The target is a phage transcriptional regulator of the RinA family from Clostridia, possibly just one domain of it: MKAEDFRRVEAWLYSIPRLEIAIKNLQMELEKLDTKAASPPRWMSNLSGAPVTGGNLDSRQARWVEFMDEYPVRRAEIMQDIQDRLRQLQCFRRVMELLREENAQYAQLVRKKYLEKVQPDRVIWENHLFVSKATFYRMRIYVVEAFYECLPGQFPHRNAS

The starting design is a helical minibinder of 66 residues: GAEALFERVKELNRQASPALRELFDLLLEAAKHAMRGLSGENAEADLEDIIDVMEEELEKDRRRNA

Computed backbone of the complex, before any changes:
């Protein structure tokens, strides 16, 4: 594994908590969008010719038509964003499960260093893993390599040049 | 300071045998991350520990080849 790739995998690992939050926020946005689309304004339900307050109807109709024109595209964009982040999170979870099955301390290293962002590194090996500093750095390299092997298309460097 | 410790890491990296080359190159990257991404106290702590690991590995390597 090249040193540049090591750095990029570590940066991606540090980003995982933001992926989980982003997915939840996008799911909430999607729910709000779908709820609005399912709840047409009252004037749409009352097209039978019954009198309603005038003056504001044309702008409200225009805003609703603009919304419904944009709704399928906006919905697809949100869904794509969710799917992209879910693919990354699924890969992360799969590798974490494999690491945990191999040695629970590998999964603990990933959680403490990258998800909880415990600093400095000595706190992790002294207080959480109970290994030597040399063993810790070998474990850090090993877990990063494991994620690298599972994420070949996930990094901009691999896609750009 | 951290800058002096980082220079020491670079020096130790140059002393790596072929058997240690991959390990020391990755330890140098960990040191670069510490210089860029950590507070001064946390950076110095990580750099000191990286140096200790590199020195231990060089001593082991000398004993294996003696």
């Amino acid at each position: 594994m090249k040193a540049e790739d090591f750095r990029r995998v570590e940066a991606w690992l540090y980003s995982i908590p933001r992926l989980e939050i982003a997915i939840k926020n996008l799911q909430m946005e999607l729910e709000k969008l779908d709820t609005k689309a399912a709840s047409p304004p009252r004037w749409m339900s009352n097209l039978s010719g019954a009198p309603v307050t005038g003056g504001n109807l044309d702008s409200r109709q225009a805003r609703w038509v603009e919304f419904m024109d944009e709704y399928p595209v906006r919905r697809a964009e949100i869904m794509q964003d969710i799917q992209d982040r879910l693919r990354q999170l699924q890969c992360f979870r799969r590798v974490m499960e494999l690491l945990r099955e191999e040695n629970a301390q590998y999964a603990q290293l990933v959680r403490k260093k990258y998800l909880e962002k415990v600093q400095p590194d000595r706190v992790i090996w002294e207080n959480h893993l109970f290994v030597s500093k040399a063993t810790f750095y070998r474990m850090r390299i090993y877990v990063v390599e494991a994620f690298y092997e599972c994420l070949p298309g996930q990094f901009p460097h691999r896609n750009a040049s | 300071g951290a800058e002096a410790l980082f220079e020491r890491v670079k020096e130790l990296n140059r002393q790596a045998s072929p058997a240690l080359r991959e390990l020391f190159d990755l330890l140098l990257e960990a040191a670069k991350h510490a210089m860029r991404g950590l507070s001064g106290e946390n950076a110095e702590a990580d750099l000191e520990d990286i140096i200790d690991v590199m020195e231990e590995e060089l001593e082991k390597d000398r004993r294996r080849n003696a």

The site on the target includes Ala3, Phe6, Arg7 and Tyr14 near the N-terminus, a loop bearing Gln119 and Pro120, and helical residues from Asp121 to Glu145, several of them basic or aromatic. The binder faces it with its second and third helices. Every structure and binding outcome here comes from computation, and none is measured in an experiment.

Is a variant carrying E29Q and L38M expected to keep, gain or lose binding? It is likely to lose binding. In the starting design, our working design for now, the binder's Glu29 forms a salt bridge with the target's Arg7 and rests against Ala3, while its loop residue Leu38 lies against the target's Gln119. The variant cannot be placed with confidence. Glutamine has no charge to offer Arg7, a plausible cost, but this trial cannot separate the two replacements.

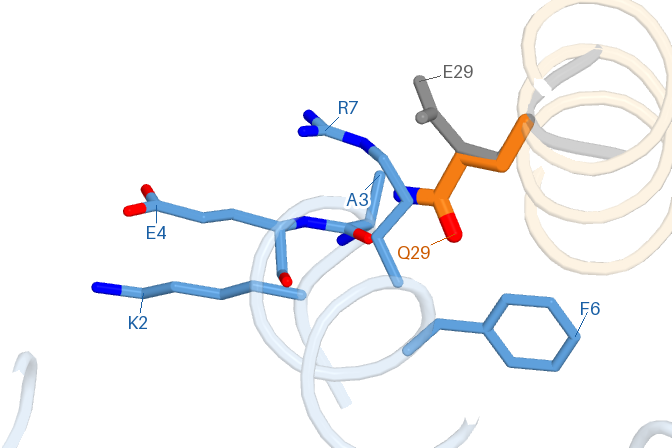
E29Q laid onto the earlier design's pose near the target's Ala3, Phe6 and Arg7, with the old side chain gray, the new one orange and target residues blue. Dashes in these pictures mark polar contacts in a single prediction; some don't hold up in repeat predictions, and the text doesn't count them.

With N42D and D46E together, do we have a stronger binder or a weaker one? A weaker one, by prediction. Both sit on the third helix, where Asn42 hydrogen-bonds to the target's Gln119 and Asp46 to the backbone of the target's Asp121. No reliable pose emerges. Aspartate at 42 would add negative charge near an acidic target residue and could no longer donate a side-chain hydrogen bond, though either replacement might be responsible.

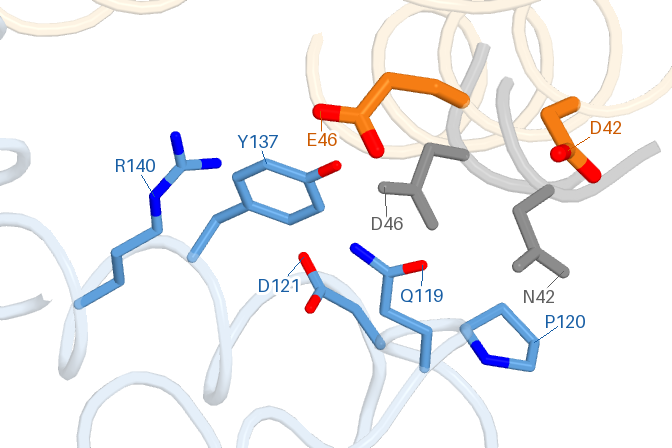
N42D and D46E with the target's Gln119, Pro120 and Asp121.

True or false: N42Q would outperform the working design? False; it is predicted to underperform. Glutamine keeps the amide that Asn42 presents to the target's Gln119 but carries it one carbon farther out, and the pose becomes uncertain. We may infer that this spot is sensitive to reach as well as chemistry.

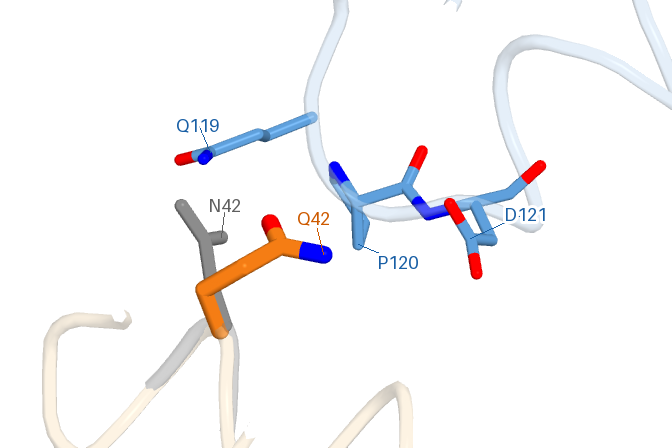
N42Q overlaid on the earlier pose, beside the target's Gln119, Pro120 and Asp121.

Does D49Q leave binding unchanged? No, computed binding goes down. Asp49, on the third helix, makes salt bridges to the target's Arg122 and Lys133 and leans on Trp125. A neutral amide can replace neither salt bridge, which probably explains why the variant finds no convincing position on the target.

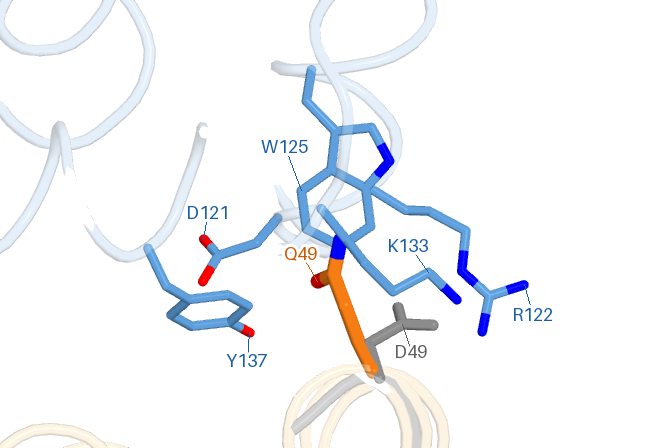
D49Q overlaid on the earlier pose, among the target's Arg122, Trp125 and Lys133.

True or false: L26F with A30Q would boost affinity? False; predicted affinity stays about level. On the second helix, Leu26 fits against the target's hydrophobic Phe6 and Ile141, while Ala30 only grazes Tyr137 and Arg140. Both new side chains are larger, but without a dependable pose we cannot say how they are accommodated. The working design stays as it is.

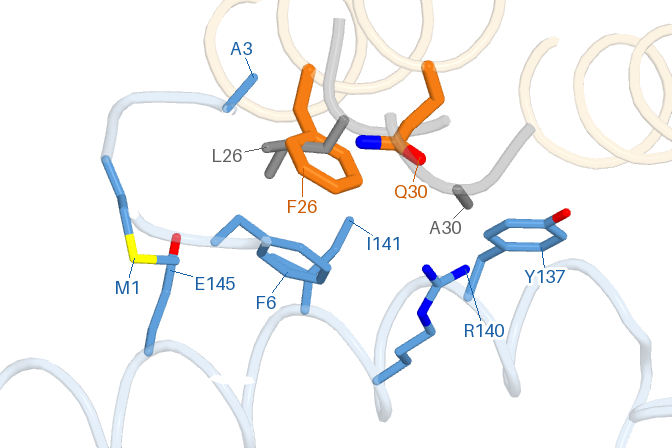
L26F and A30Q with the target's Phe6, Tyr137, Arg140 and Ile141.

Would you say D46Q makes a better or a worse binder? A worse one, the prediction says. The binder's Asp46 sits close to the like charge of the target's Asp121, so neutralizing it might seem helpful. Yet it also hydrogen-bonds to that residue's backbone, and a carboxylate is a stronger acceptor than an amide. That bond may outweigh the repulsion, although the variant's pose is too uncertain to confirm it.

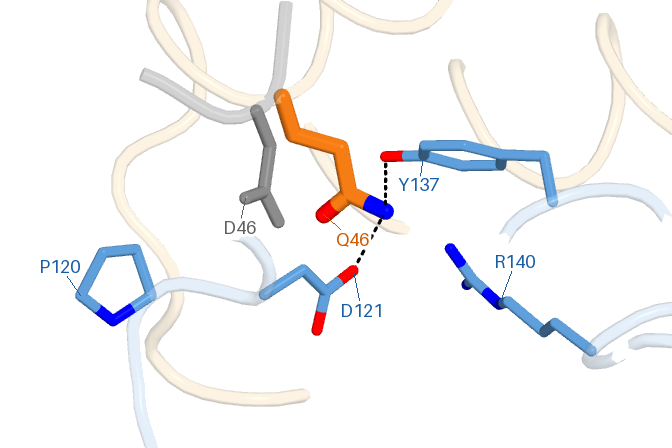
D46Q near the target's Pro120 and Asp121.

What should we expect of A45M: binding kept, gained or lost? A large gain is predicted. Ala45, on the third helix, touches only the target's Pro120. Methionine keeps that contact and reaches Arg122 as well. Its long, flexible, nonpolar side chain probably covers surface that a methyl group leaves exposed. This variant becomes the working design.

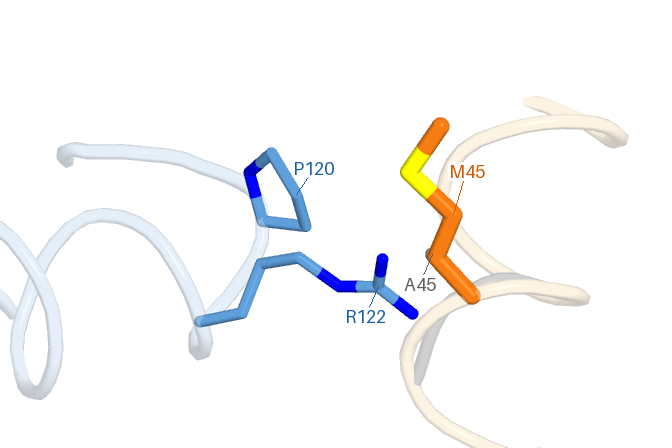
A45M with the target's Pro120 and Arg122.

Which better describes the variant with L27V and V53Q, stronger or weaker? Far weaker, as modelled. Leu27 on the second helix and Val53 on the third both press against the target's Tyr137, and Val53 also meets Lys133 and Ala134. Shortening one and making the other polar could loosen this shared nonpolar patch. No trustworthy pose remains, and we cannot apportion the loss.

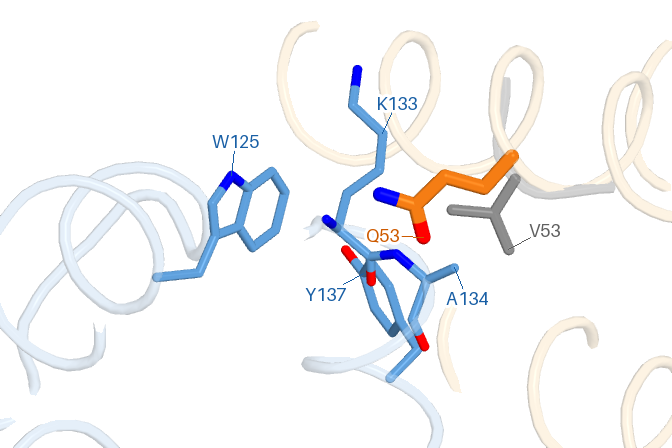
V53Q overlaid on the earlier pose, facing the target's Lys133, Ala134 and Tyr137.

True or false: L23Y with D46E would outperform the working design? True, and by a wide predicted margin. Leu23, on the second helix, lies against the target's Arg138; tyrosine's broad ring does so too and extends to Ile141. Glu46 retains the hydrogen bond to the backbone of the target's Asp121, despite their like charges, and adds contact with Pro120. Elsewhere, the binder's Leu26 now meets Ala3, and its Asp49 settles against Lys133.

Recall that D46E also appeared in a losing pair with N42D. It is never tested alone, so the credit here belongs to the combination. Both replacements join Met45 in the working design.

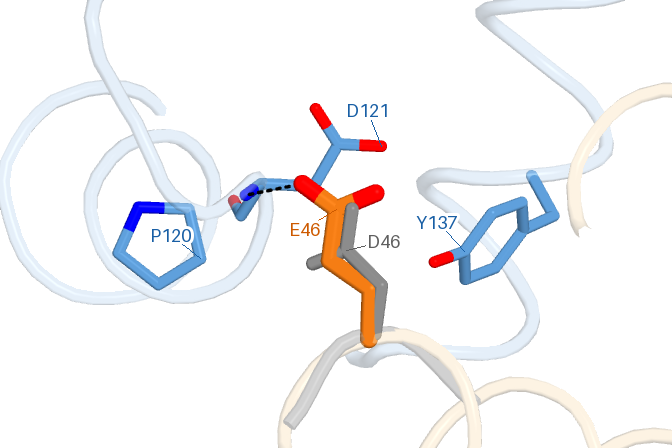
D46E with the target's Pro120, Asp121 and Tyr137.

Does M45L leave binding unchanged? Yes, the prediction is about the same. In the current working design, Met45 rests on the target's Pro120, whereas leucine rests on Arg122. Trading one contact for another suggests that this position rewards nonpolar bulk beyond alanine without demanding one shape. Methionine stays.

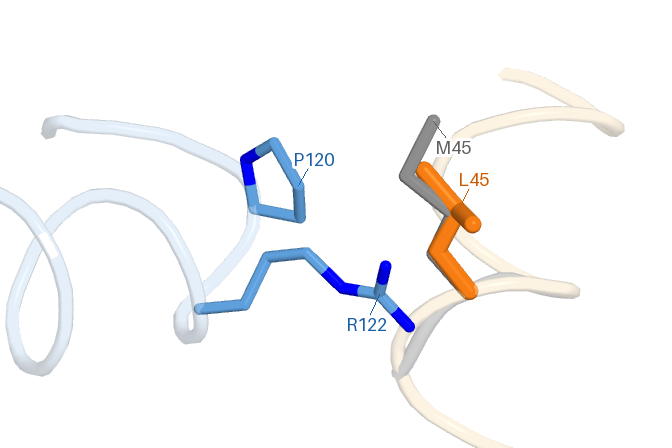
M45L with the target's Pro120 and Arg122.

True or false: L27T with E29K would raise affinity? False; computed affinity falls steeply. Threonine puts a smaller, polar group where Leu27 meets the target's Tyr137. Lysine reverses the charge of Glu29, which in this design lies against the target's Phe6 and Arg7 and keeps its salt bridge to the latter. Either could do harm, and the variant has no well-defined pose to help us decide.

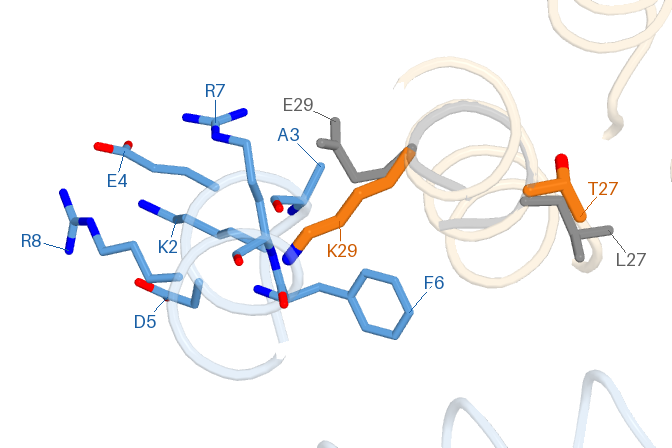
L27T and E29K overlaid on the earlier pose, with the target's Ala3, Phe6 and Arg7.

How would you judge A30L with L38V, a better binder or a worse one? Much worse, according to the prediction. Ala30 hardly reaches the target's Arg140, and leucine there makes a new contact with Phe6. But the shorter Val38 loses the hold Leu38 had on the target's Gln119. The binder's Glu29 also stops packing against Phe6 and Arg7, and its His33 moves from Tyr14 to Arg7. Added bulk at 30 may displace these neighbors, or the loop may lose a support; the pair does not tell us which.

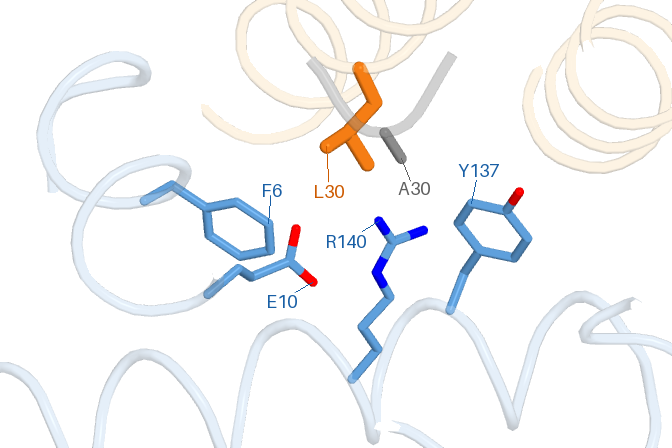
A30L among the target's Phe6, Glu10, Tyr137 and Arg140.

Is E29K on its own expected to keep, gain or lose binding? It is likely to lose a great deal, and its placement becomes unreliable. The binder's salt bridge to the target's Arg7 would give way to two positive charges side by side, the likely cause. Since this replacement is damaging alone, its earlier pairing with L27T tells us little about threonine at 27.

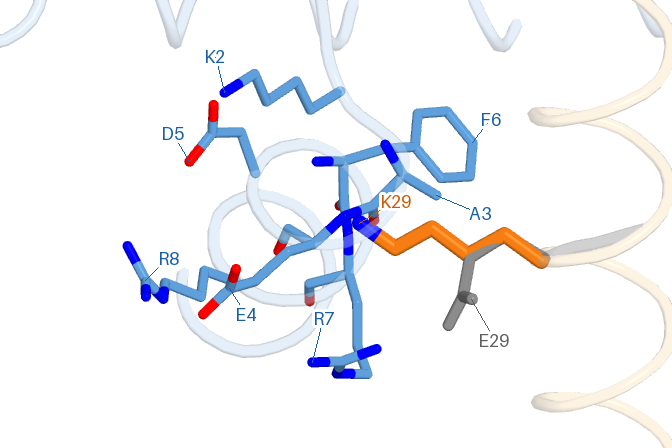
E29K overlaid on the earlier pose, next to the target's Ala3, Phe6 and Arg7.

Do R36Q and E57P together give a stronger binder or a weaker one? Neither; predicted binding is roughly equivalent. The binder's Arg36 only brushes the target's Arg7, while Glu57, farther along the third helix, forms a salt bridge with the target's Arg138. Neither new residue keeps a steady contact. Losing that bridge and placing proline in a helix costs surprisingly little, so this end of the interface may be peripheral, unless removing the charge at 36 compensates. Neither replacement is carried forward.

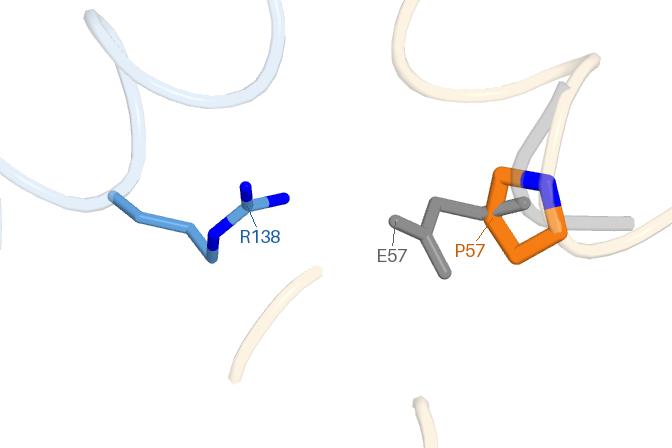
E57P with the target's Arg138.

True or false: E29L with E46Q would outperform the working design? False; it is predicted to fall far short. The pair removes the carboxylates that engage the target's Arg7 and the backbone of its Asp121. The binder is modelled in a different pose, with Leu29 against the target's Gln27 and Gln46 against its Gln83. These new contacts seem to reflect the loss of the original anchors, in keeping with the earlier trials that remove either charge.

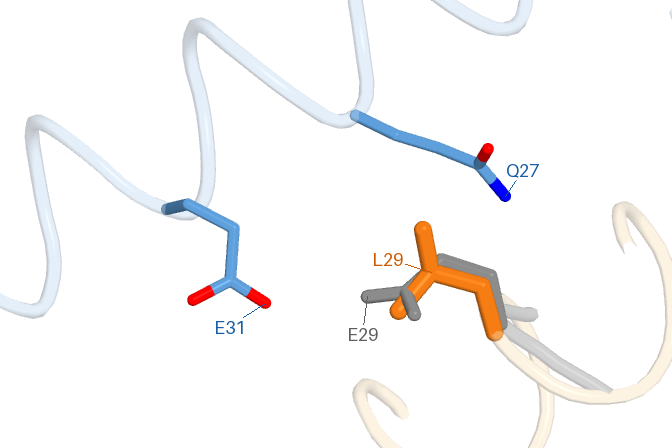
E29L with the old binder laid onto the new pose, near the target's Gln27 and Glu31.

Do L26S and D52E leave binding unchanged? No, predicted binding drops sharply, and the pose is left in doubt. Leu26 nestles among the target's Ala3, Phe6 and Ile141, a nonpolar patch that a small, polar serine would cover poorly. Asp52 forms a salt bridge with the target's Lys133, and glutamate keeps the charge while lengthening the reach. Serine is the likelier culprit on chemical grounds, though it is not tested alone.

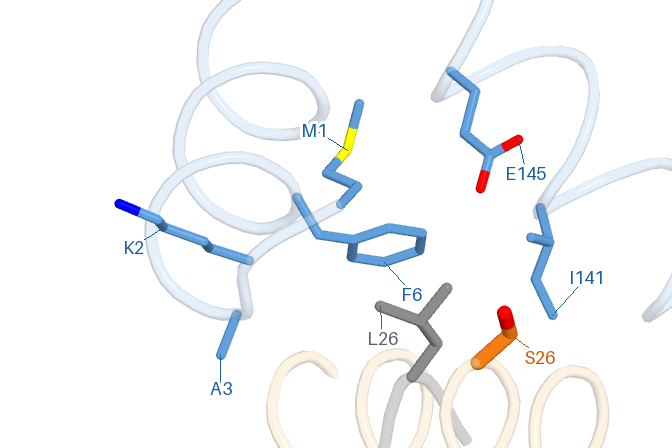
L26S with the target's Ala3, Phe6 and Ile141.

The best design overall carries L23Y, A45M and D46E. It has a confidently modelled interface and is predicted to bind far better than the start: GAEALFERVKELNRQASPALREYFDLLLEAAKHAMRGLSGENAEMELEDIIDVMEEELEKDRRRNA

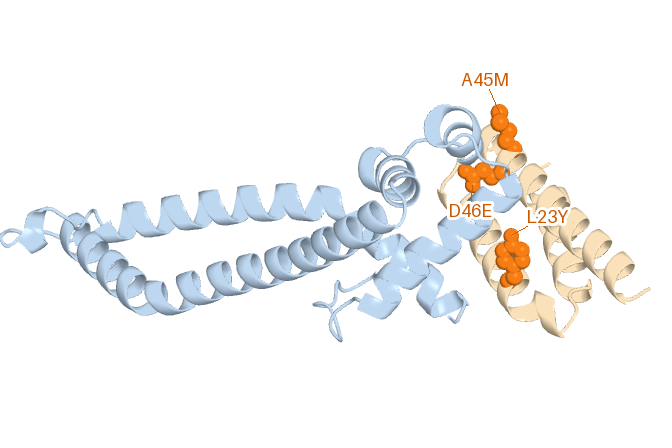
The final complex, with the target pale blue, the binder pale orange and the side chains that differ from the start as orange spheres.

What, then, does this target want from a binder? The predictions favor well-placed acidic side chains: Glu29 for the target's Arg7, Asp49 for its Arg122 and Lys133, and a carboxylate at 46 for the backbone of its Asp121. They also favor nonpolar bulk at 45, methionine or leucine, beside the target's Pro120 and Arg122, and tyrosine at 23 against Arg138 and Ile141, at least when paired with Glu46.

On the less direct evidence of paired replacements, keep a large hydrophobic residue at binder position 26, Leu27 and Val53 around the target's Tyr137 and Ala134, and Leu38 by its Gln119. Asparagine is the preferred residue at 42, while 36 and 57 appear more forgiving. The predictions argue against neutralizing the key acids, placing a positive charge at 29, shrinking the nonpolar contacts or making them polar, and, more tentatively, crowding position 30.